# A minibinder against the strands of a streptococcal YhcH/YjgK/YiaL protein

## The site

A phenylalanine stands in the middle of this site, on a target strand where a binder can reach both its ring and its backbone. The target is a YhcH/YjgK/YiaL family protein from Streptococcus, possibly one domain of it, and the binder is an 89-residue miniprotein. All structures here come from models, and every effect on binding is a prediction drawn from them, not a measurement.

Target sequence: KQFILFLINQVENNQFEHHKNYADLHLLIEGHEYSSYGSRIKDEAVAFDEATDIGFVHCHEHYPLLLGYHNFAIFFPGEPHQPNGYASMEEKVRKYLFKILID

Starting binder: MSKKSPKLLVSSLDDEKREKVLELLEELEENPENAAEILAEILKVLLGVDFEKKKDDGKEKEYVGQFGNLTLILRQKDGSSDVTIEVIQ

Co-folded model of the target and the binder:
């Protein structure tokens, strides 16, 4: 009981990736997934890596976006997001991700 | 008032456009040497951008199109399957 509670409190699931130079275009061609948009950055979770253009932040708020075959999404630089959330465990998901340099 | 950076875009994709994109994605997987041209067609379906080939000198292909006030540039070196996408405001 205490062990389970300690594990829950120890896991920080509020880590959202963000980019400084690239936008991400997410296109699902099969299946669905939740991709959460993060709002109001709280603090840095993982230091930004200039070589990969990726950092992680904690956010005060987040909003799930259900992506699937009838939509697509673009996350622009500075917009925290947490992709690849399961919508259904029994559903096969196929997805393309396009990295778009914003100059 | 064009000082605001672009923000999250979520756009619908009707069945007709989805079917066309699926065809183009199959083409892309089978013809990676033409990836820039095929990606230009995919972005035309998704974003409505009409790309024009501006360069094809045997070393690199370059396609340029407009999305609102943004200039999109697709580049692919000969012999590569990689395509870079650049946006200029």
């Amino acid at each position: 009981k205490q062990f389970i509670l300690f594990l829950i409190n120890q896991v920080e699931n509020n880590q959202f990736e963000h980019h400084k130079n690239y936008a991400d275009l997410h296109l699902l061609i099969e299946g669905h997934e939740y991709s959460s948009y993060g709002s109001r950055i709280k603090d840095e979770a993982v230091a930004f890596d200039e070589a990969t253009d990726i950092g992680f932040v904690h956010c005060h708020e987040h909003y799930p976006l259900l992506l699937g075959y009838h939509n697509f999404a673009i996350f622009f630089p500075g917009e925290p997001h947490q992709p690849n959330g399961y919508a259904s465990m029994e559903e096969k998901v196929r997805k393309y991700l396009f990295k778009i340099l914003i100059d | 008032m064009s000082k605001k950076s672009p923000k999250l875009l979520v756009s619908s994709l009707d069945d007709e456009k989805r079917e066309k994109v699926l065809e183009l994605l199959e083409e892309l997987e089978e013809n990676p040497e033409n990836a820039a041209e095929i990606l230009a067609e995919i972005l035309k379906v998704l974003l409505g951008v009409d790309f024009e080939k501006k360069k094809d000198d045997g070393k690199e292909k370059e396609y340029v199109g407009q999305f609102g006030n943004l200039t999109l540039i697709l580049r692919q070196k000969d012999g590569s399957s990689d395509v870079t996408i650049e946006v200029i405001q």

That phenylalanine is the target's Phe72. Binder strand 1 pairs with the target backbone at His70, Phe72 and Ile74, while strand 5 pairs with it at Leu101 and Asp103. Two binder helices lie against target side chains including Ile29, Phe72, Tyr96 and Phe98. Each round applies one or more replacements to the current lead and is judged against it.

## Strand 1 and its surroundings

Round 1. With F51V in place, predicted binding stays level. This binder loop position makes no lasting contact with the target as either phenylalanine or valine, so shrinking it removes nothing from the interface. The starting design remains the current lead.

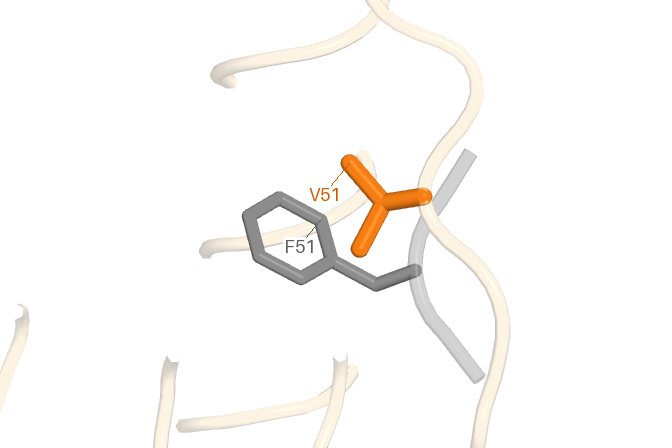
F51V, with the old side chain gray and the new one orange; target residues, blue in these close-ups, are too distant to be drawn here. Only one of the repeated predictions is pictured each time, with dashes for its possible hydrogen bonds; the text goes by what most predictions agree on, which may be fewer bonds.

Round 2. The L9A mutation compromises predicted affinity for the target. The binder's Leu9, in strand 1, both hydrogen-bonds to the backbone of target Ile74 and rests against that residue. With alanine, no reliable complex emerges. Since alanine can still make backbone bonds, the missing hydrophobic bulk is the likely cause. Leucine stays.

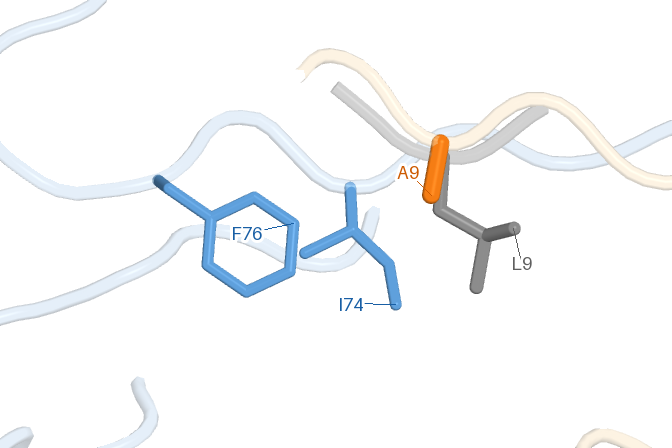
L9A beside target Ile74 and Phe76.

Round 3. L39F, within the binding region of the binder, has a neutral influence on modelled binding. Leucine and phenylalanine at this helix 2 position both lie against target Phe98. The spot seems to accept either hydrophobic shape without rewarding a second ring, and the replacement is not kept.

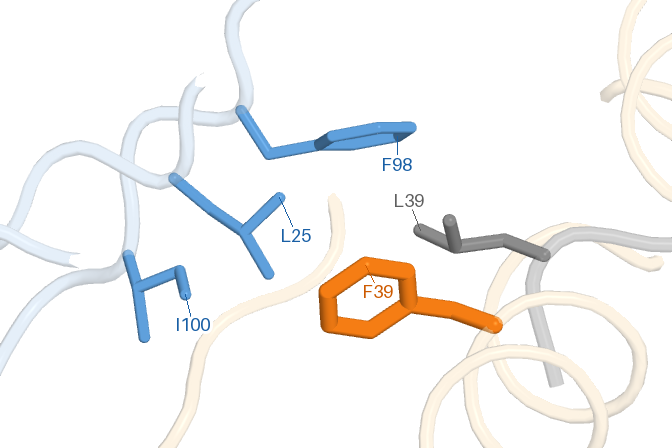
L39F near target Leu25, Phe98 and Ile100.

Round 4. With L13N, this binder is expected to grip the target far worse. Binder Leu13 ends strand 1 with a backbone hydrogen bond to target His70, and the asparagine variant has no trustworthy placement. A backbone bond alone does not explain that sensitivity; perhaps the nonpolar side chain helps seat the strand's end. Leucine is retained.

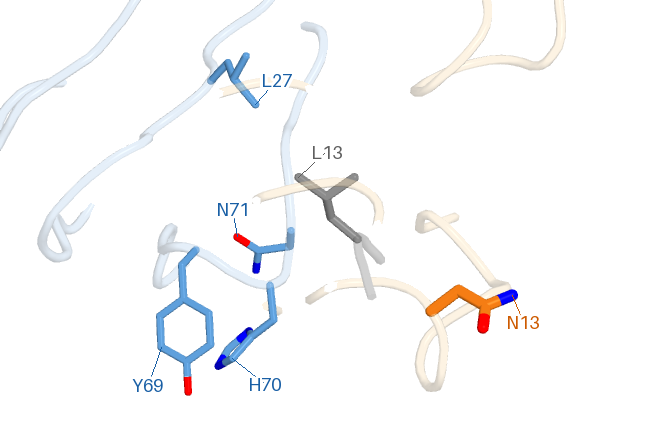
L13N, laid onto the earlier design's pose, with target Leu27, Tyr69, His70 and Asn71.

Round 5. K17E improves predicted binding. Neither lysine nor glutamate at this helix 1 position touches the target steadily, but binder Leu13 now packs against target Phe72. The effect is presumably indirect: a negative charge near the start of a helix can stabilize it, which might settle the adjoining strand. This variant becomes the current lead.

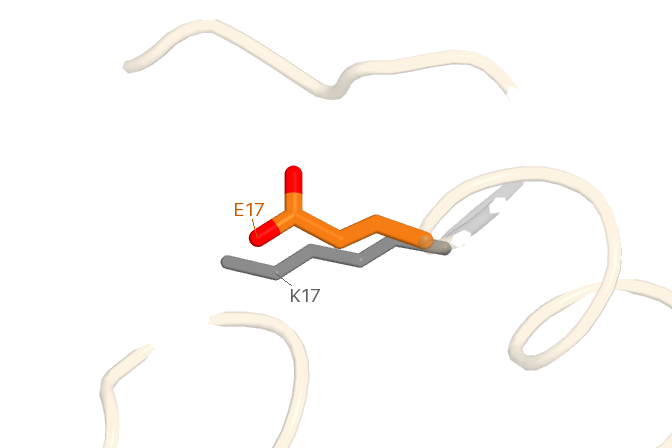
K17E, with no target residue near enough to be drawn.

## Strand 5 and helix 1

Round 6. With K53Y, I85V and E86D in place, computed binding falls. Binder position 53, in strand 2, stays clear of the target. In strand 5, Val85 preserves isoleucine's packing on target Ile100 and its backbone bond to Leu101. Binder Glu86 lies along target Leu101 and Asp103, whereas the shorter aspartate only grazes Leu101. That lost reach may outweigh a new hydrogen bond from binder Asp15 to target His70, though the replacements cannot be separated. None is kept.

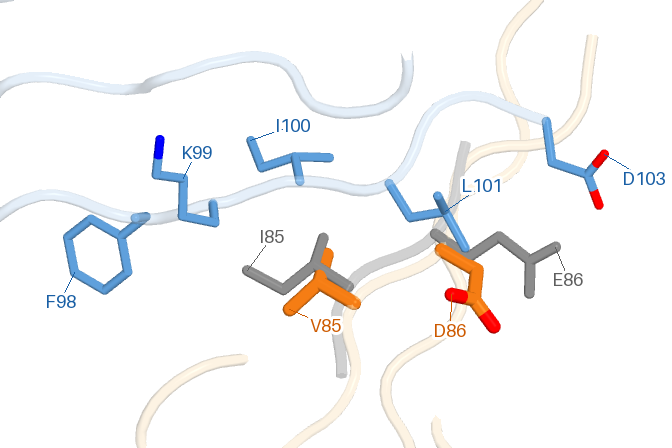
I85V and E86D opposite target Phe98, Lys99, Ile100, Leu101 and Asp103.

Round 7. Together, the K7L, R18I and L25I mutations severely compromise predicted affinity, and no dependable pose results. In the current lead, the binder's loop residue Lys7 only brushes target Phe76 and Glu79, and its Leu25, in helix 1, meets target Tyr96. Binder Arg18, on the same helix, hydrogen-bonds to the backbone of target Ile29 and Tyr69 and leans on Tyr69. An isoleucine side chain cannot make those bonds, so R18I is a plausible but unproven culprit. The set is dropped.

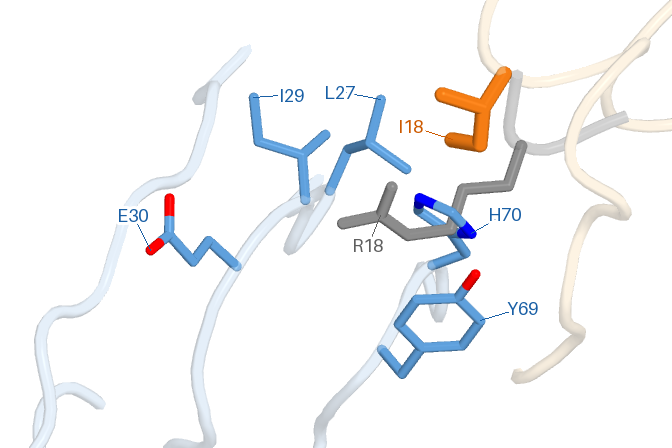
R18I among target Leu27, Ile29, Glu30, Tyr69 and His70.

Round 8. V87I, in strand 5, favors binding to the target in the models. Like valine, isoleucine packs against target Ile100 and Ile102 and pairs with the backbone of Leu101 and Asp103. It remains beta-branched, which suits a strand, and its extra carbon probably fills this hydrophobic patch more fully. Binder Leu9 also gains contact with target Phe72, and binder Gln89 with target Ile102. The current lead now carries K17E and V87I.

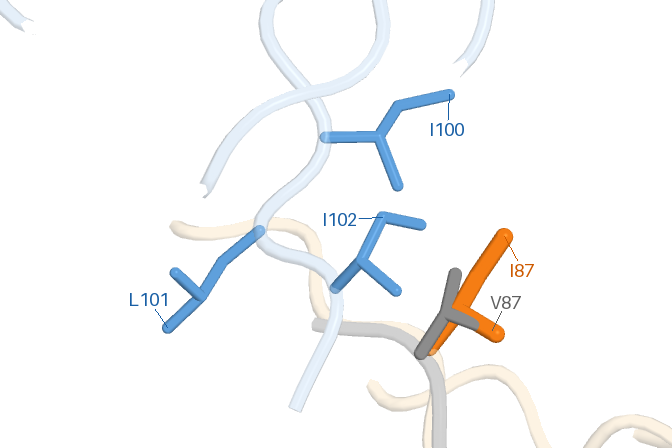
V87I against target Ile100, Leu101 and Ile102.

## The strand beside Phe72

Round 9. With S11G, this binder is predicted to grip the target far worse. Binder Ser11, in strand 1, bonds to the backbone of target Phe72 and packs against it; glycine keeps only the bond. In strand 5, binder Glu86 loses its packing with target Asp103, and binder Gln89 with target Ile102. In this sequence, the more flexible glycine may loosen the fit. It is not adopted here.

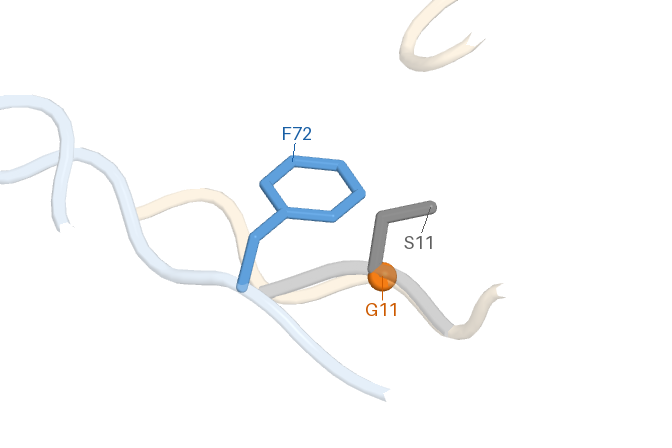
S11G next to target Phe72.

Round 10. S11Y greatly weakens predicted binding. Tyrosine retains both the backbone bond and the packing with target Phe72, but binder Leu9 shifts from Phe72 to target Phe76, and binder Gln89 leaves target Ile102. The large ring may crowd the space around Phe72 and displace its neighbors. The current lead is unchanged.

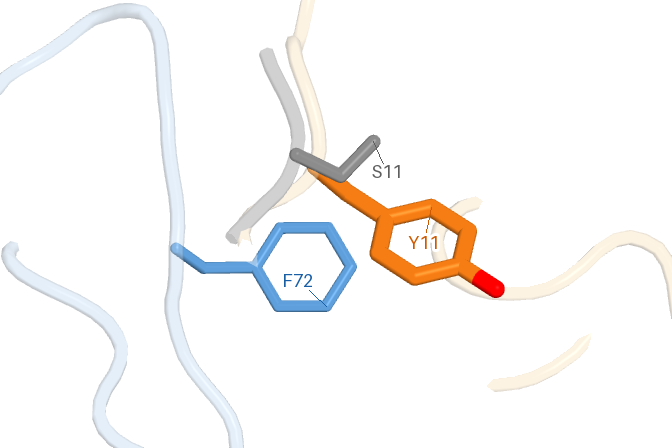
S11Y next to target Phe72.

Round 11. With L9I, S11G and I88T in place, modelled binding falls steeply. Binder Ile9 packs on target Ile74 and Phe76 instead of Phe72, Gly11 again offers only its backbone, and Thr88 gives up a faint touch on target Asp103. Binder Leu28 gains target Phe98, but strand 5 frays: Ile85 loses packing with target Phe98, Glu86 with Leu101, and Ile87 loses its backbone bond to Leu101. Both pairing strands appear disturbed, and the combination is discarded.

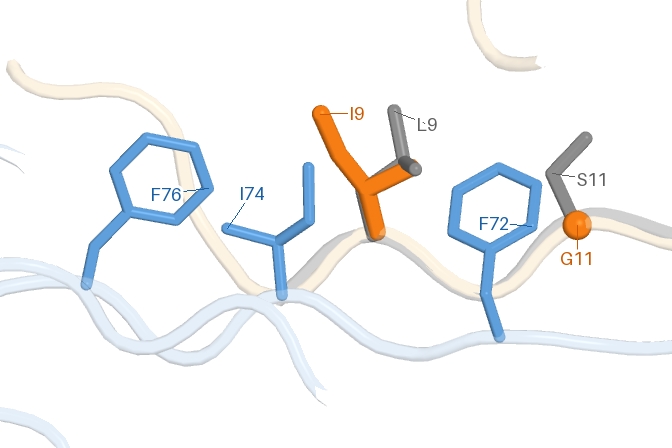
L9I and S11G along target Phe72, Ile74 and Phe76.

## Margins of the strand pairings

Round 12. The E86Q mutation leaves predicted affinity about where it is. Binder Glu86 holds a negative charge close to target Asp103. Glutamine swaps that repulsion for a hydrogen bond and still lies along target Leu101 and Asp103. The chemistry looks better matched, yet brings no clear gain alone, and the current lead stands.

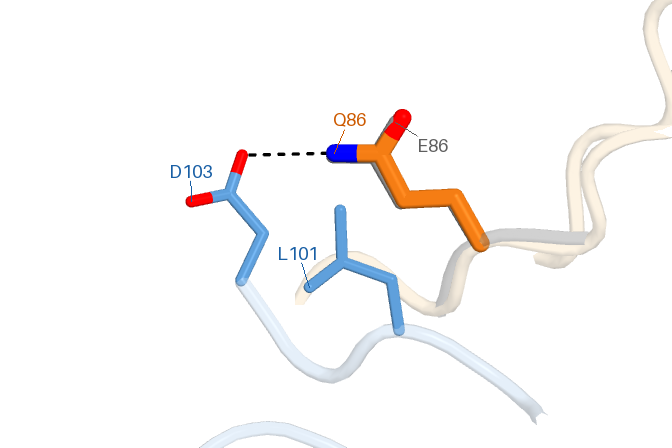
E86Q beside target Leu101 and Asp103.

Round 13. L9I, on its own, has a neutral influence on computed binding. The backbone bond to target Ile74 persists, while packing moves from target Phe72 to Ile74 and Phe76. Taken with the alanine result, this suggests that binder position 9 needs hydrophobic bulk but allows some freedom of shape. Leucine stays.

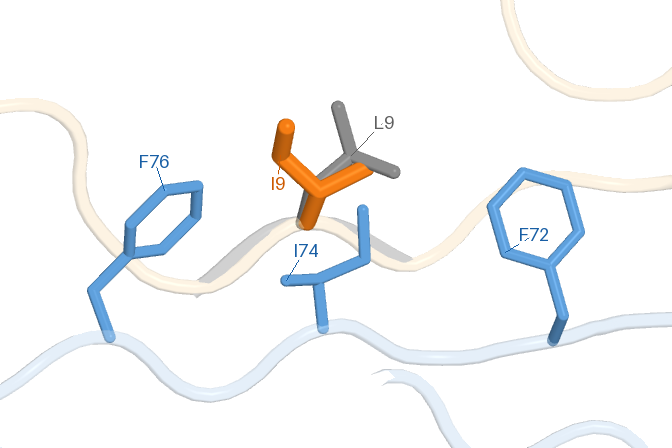
L9I with target Phe72, Ile74 and Phe76.

Round 14. With D15N, this binder is expected to grip the target about the same. Binder Asp15, early in helix 1, hydrogen-bonds to target His70, which asparagine scarcely reaches. Binder Gln89 also loses contact with target Ile102. Neither interaction seems to carry much weight, and the replacement is not taken forward.

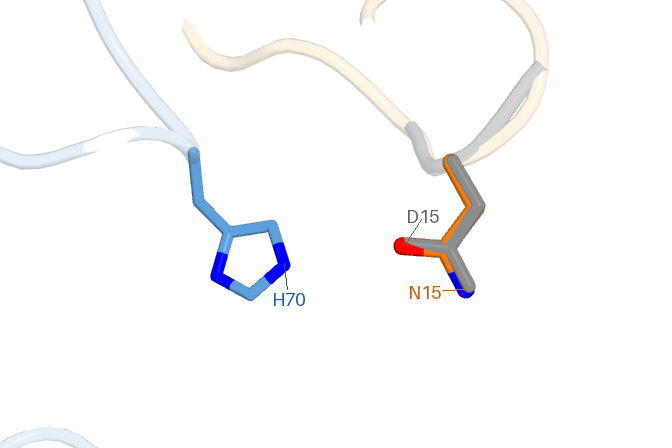
D15N near target His70.

Round 15. L8M sharply weakens predicted binding. At this binder loop position, both residues nestle against target Tyr37, Leu65 and Phe75 and make a backbone hydrogen bond to Glu79. Binder Leu13 gains a backbone bond to target His70, while binder Leu9 loses target Phe72. These shifts hardly explain so large a drop; branched leucine may simply fit the pocket better than flexible methionine. Leucine is retained.

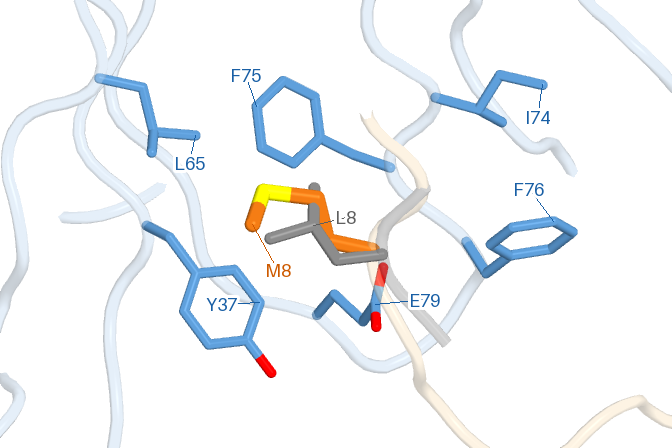
L8M among target Tyr37, Leu65, Ile74, Phe75, Phe76 and Glu79.

Round 16. With P6L, S11G and E86Q in place, predicted binding rises. The binder's loop residue Pro6 touches target Phe76, whereas leucine spans both Phe76 and Ile102. Gly11 keeps its backbone bond to target Phe72 without the packing, and Gln86 hydrogen-bonds to target Asp103. Binder Leu13 loses its contact with Phe72, and binder Gln89 with Ile102.

Alone, S11G is strongly unfavorable and E86Q neutral, so it is tempting to credit Leu6. But P6L is never tested singly, and the three may depend on one another. All enter the current lead.

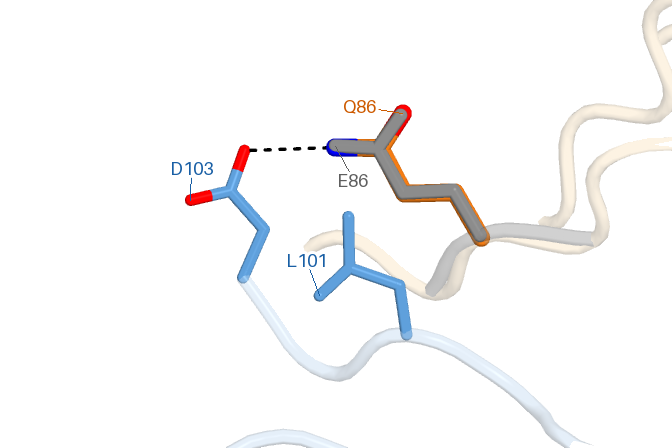
E86Q with target Leu101 and Asp103.

## The helical face and strand 5

Round 17. The L25I mutation spares predicted affinity for the target. Isoleucine at this helix 1 position keeps leucine's contact with target Tyr96 and adds target Ile29, while binder Glu29 also settles against Tyr96. The extra contacts bring no clear benefit, and leucine stays. This tolerance points toward the other replacements as the trouble in round 7, although the background differs.

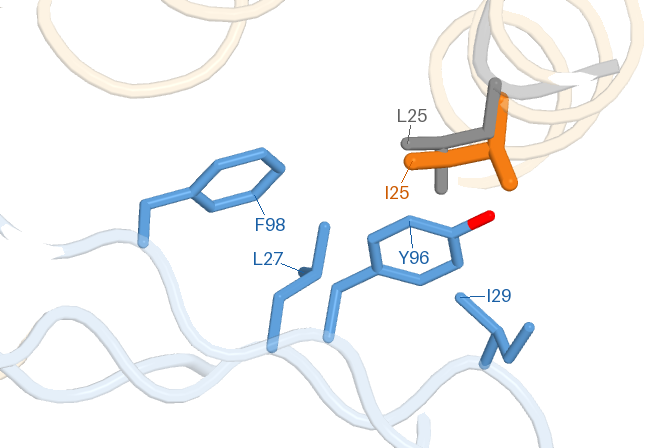
L25I facing target Leu27, Ile29, Tyr96 and Phe98.

Round 18. L46F, in helix 2, strongly disfavors modelled binding. Binder Leu46 fits among target Leu25, Leu27 and Phe72, and phenylalanine loses Leu27. Other binder contacts rearrange: Leu9 trades target Phe72 for Phe76, Leu13 trades packing on target His70 for Phe72, Leu28 gains target Phe98, and Leu6 loses target Ile102. Such widespread movement suggests a ring too bulky for its pocket. It is not kept.

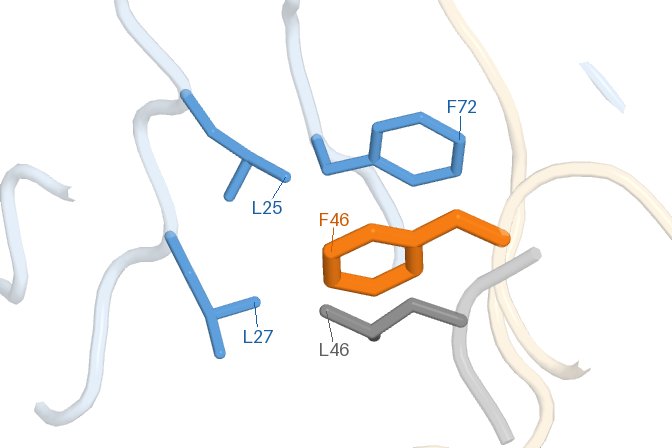
L46F against target Leu25, Leu27 and Phe72.

Round 19. With K7M, L46F and I87V, this binder is predicted to grip the target far worse, and its placement is uncertain. Binder Lys7 has only marginal contact with target Phe76 and Glu79 to lose. The other replacements repeat the unfavorable ring at position 46 and undo the favorable isoleucine against target Ile100 and Ile102. Either could contribute, and the current lead stands.

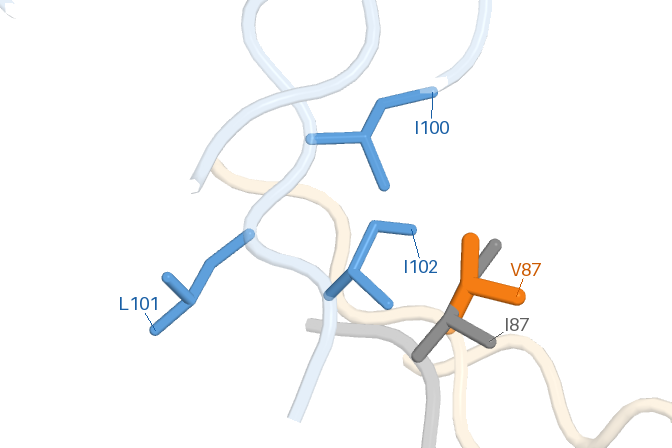
I87V beside target Ile100, Leu101 and Ile102.

## The whole interface

The best design is the one from round 16, carrying P6L, S11G, K17E, E86Q and V87I. It is predicted to bind far better than the start, with a confidently modelled interface.

Final binder: MSKKSLKLLVGSLDDEEREKVLELLEELEENPENAAEILAEILKVLLGVDFEKKKDDGKEKEYVGQFGNLTLILRQKDGSSDVTIQIIQ

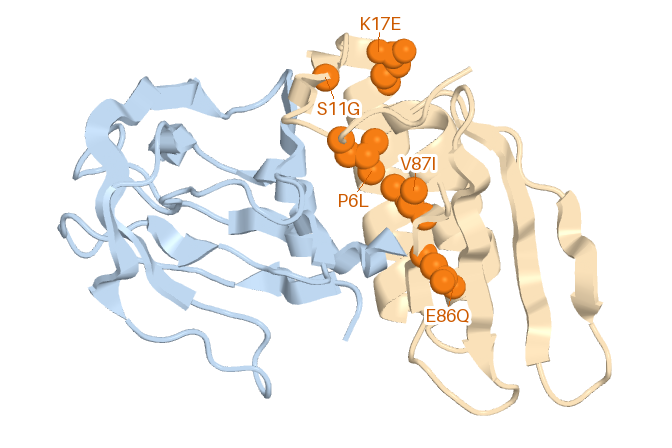
The final complex, with the target pale blue, the binder pale orange and side chains that differ from the start as orange spheres.

The predictions favor a binder that pairs with the target backbone on two fronts, at His70, Phe72 and Ile74 and at Leu101 and Asp103, supported by closely fitted aliphatic side chains. These are binder Leu8 against target Tyr37, Leu65 and Phe75; leucine or isoleucine at binder position 9 beside target Ile74; Leu13 ending strand 1; Leu46 against target Leu25, Leu27 and Phe72; and Ile87 over target Ile100 and Ile102.

Binder position 11 does best small: serine, or glycine when accompanied by Leu6 and Gln86. Glutamate is favored at position 17, apparently indirectly, and Arg18 is worth preserving for its bonds to the target backbone, though it is not tested alone. Binder positions 15, 25, 39 and 51 tolerate the replacements tried singly, and position 86 accepts glutamate or glutamine.

The models argue against aromatic rings at binder positions 11 and 46, which seem to crowd target Phe72, and against methionine at 8, alanine at 9 and asparagine at 13.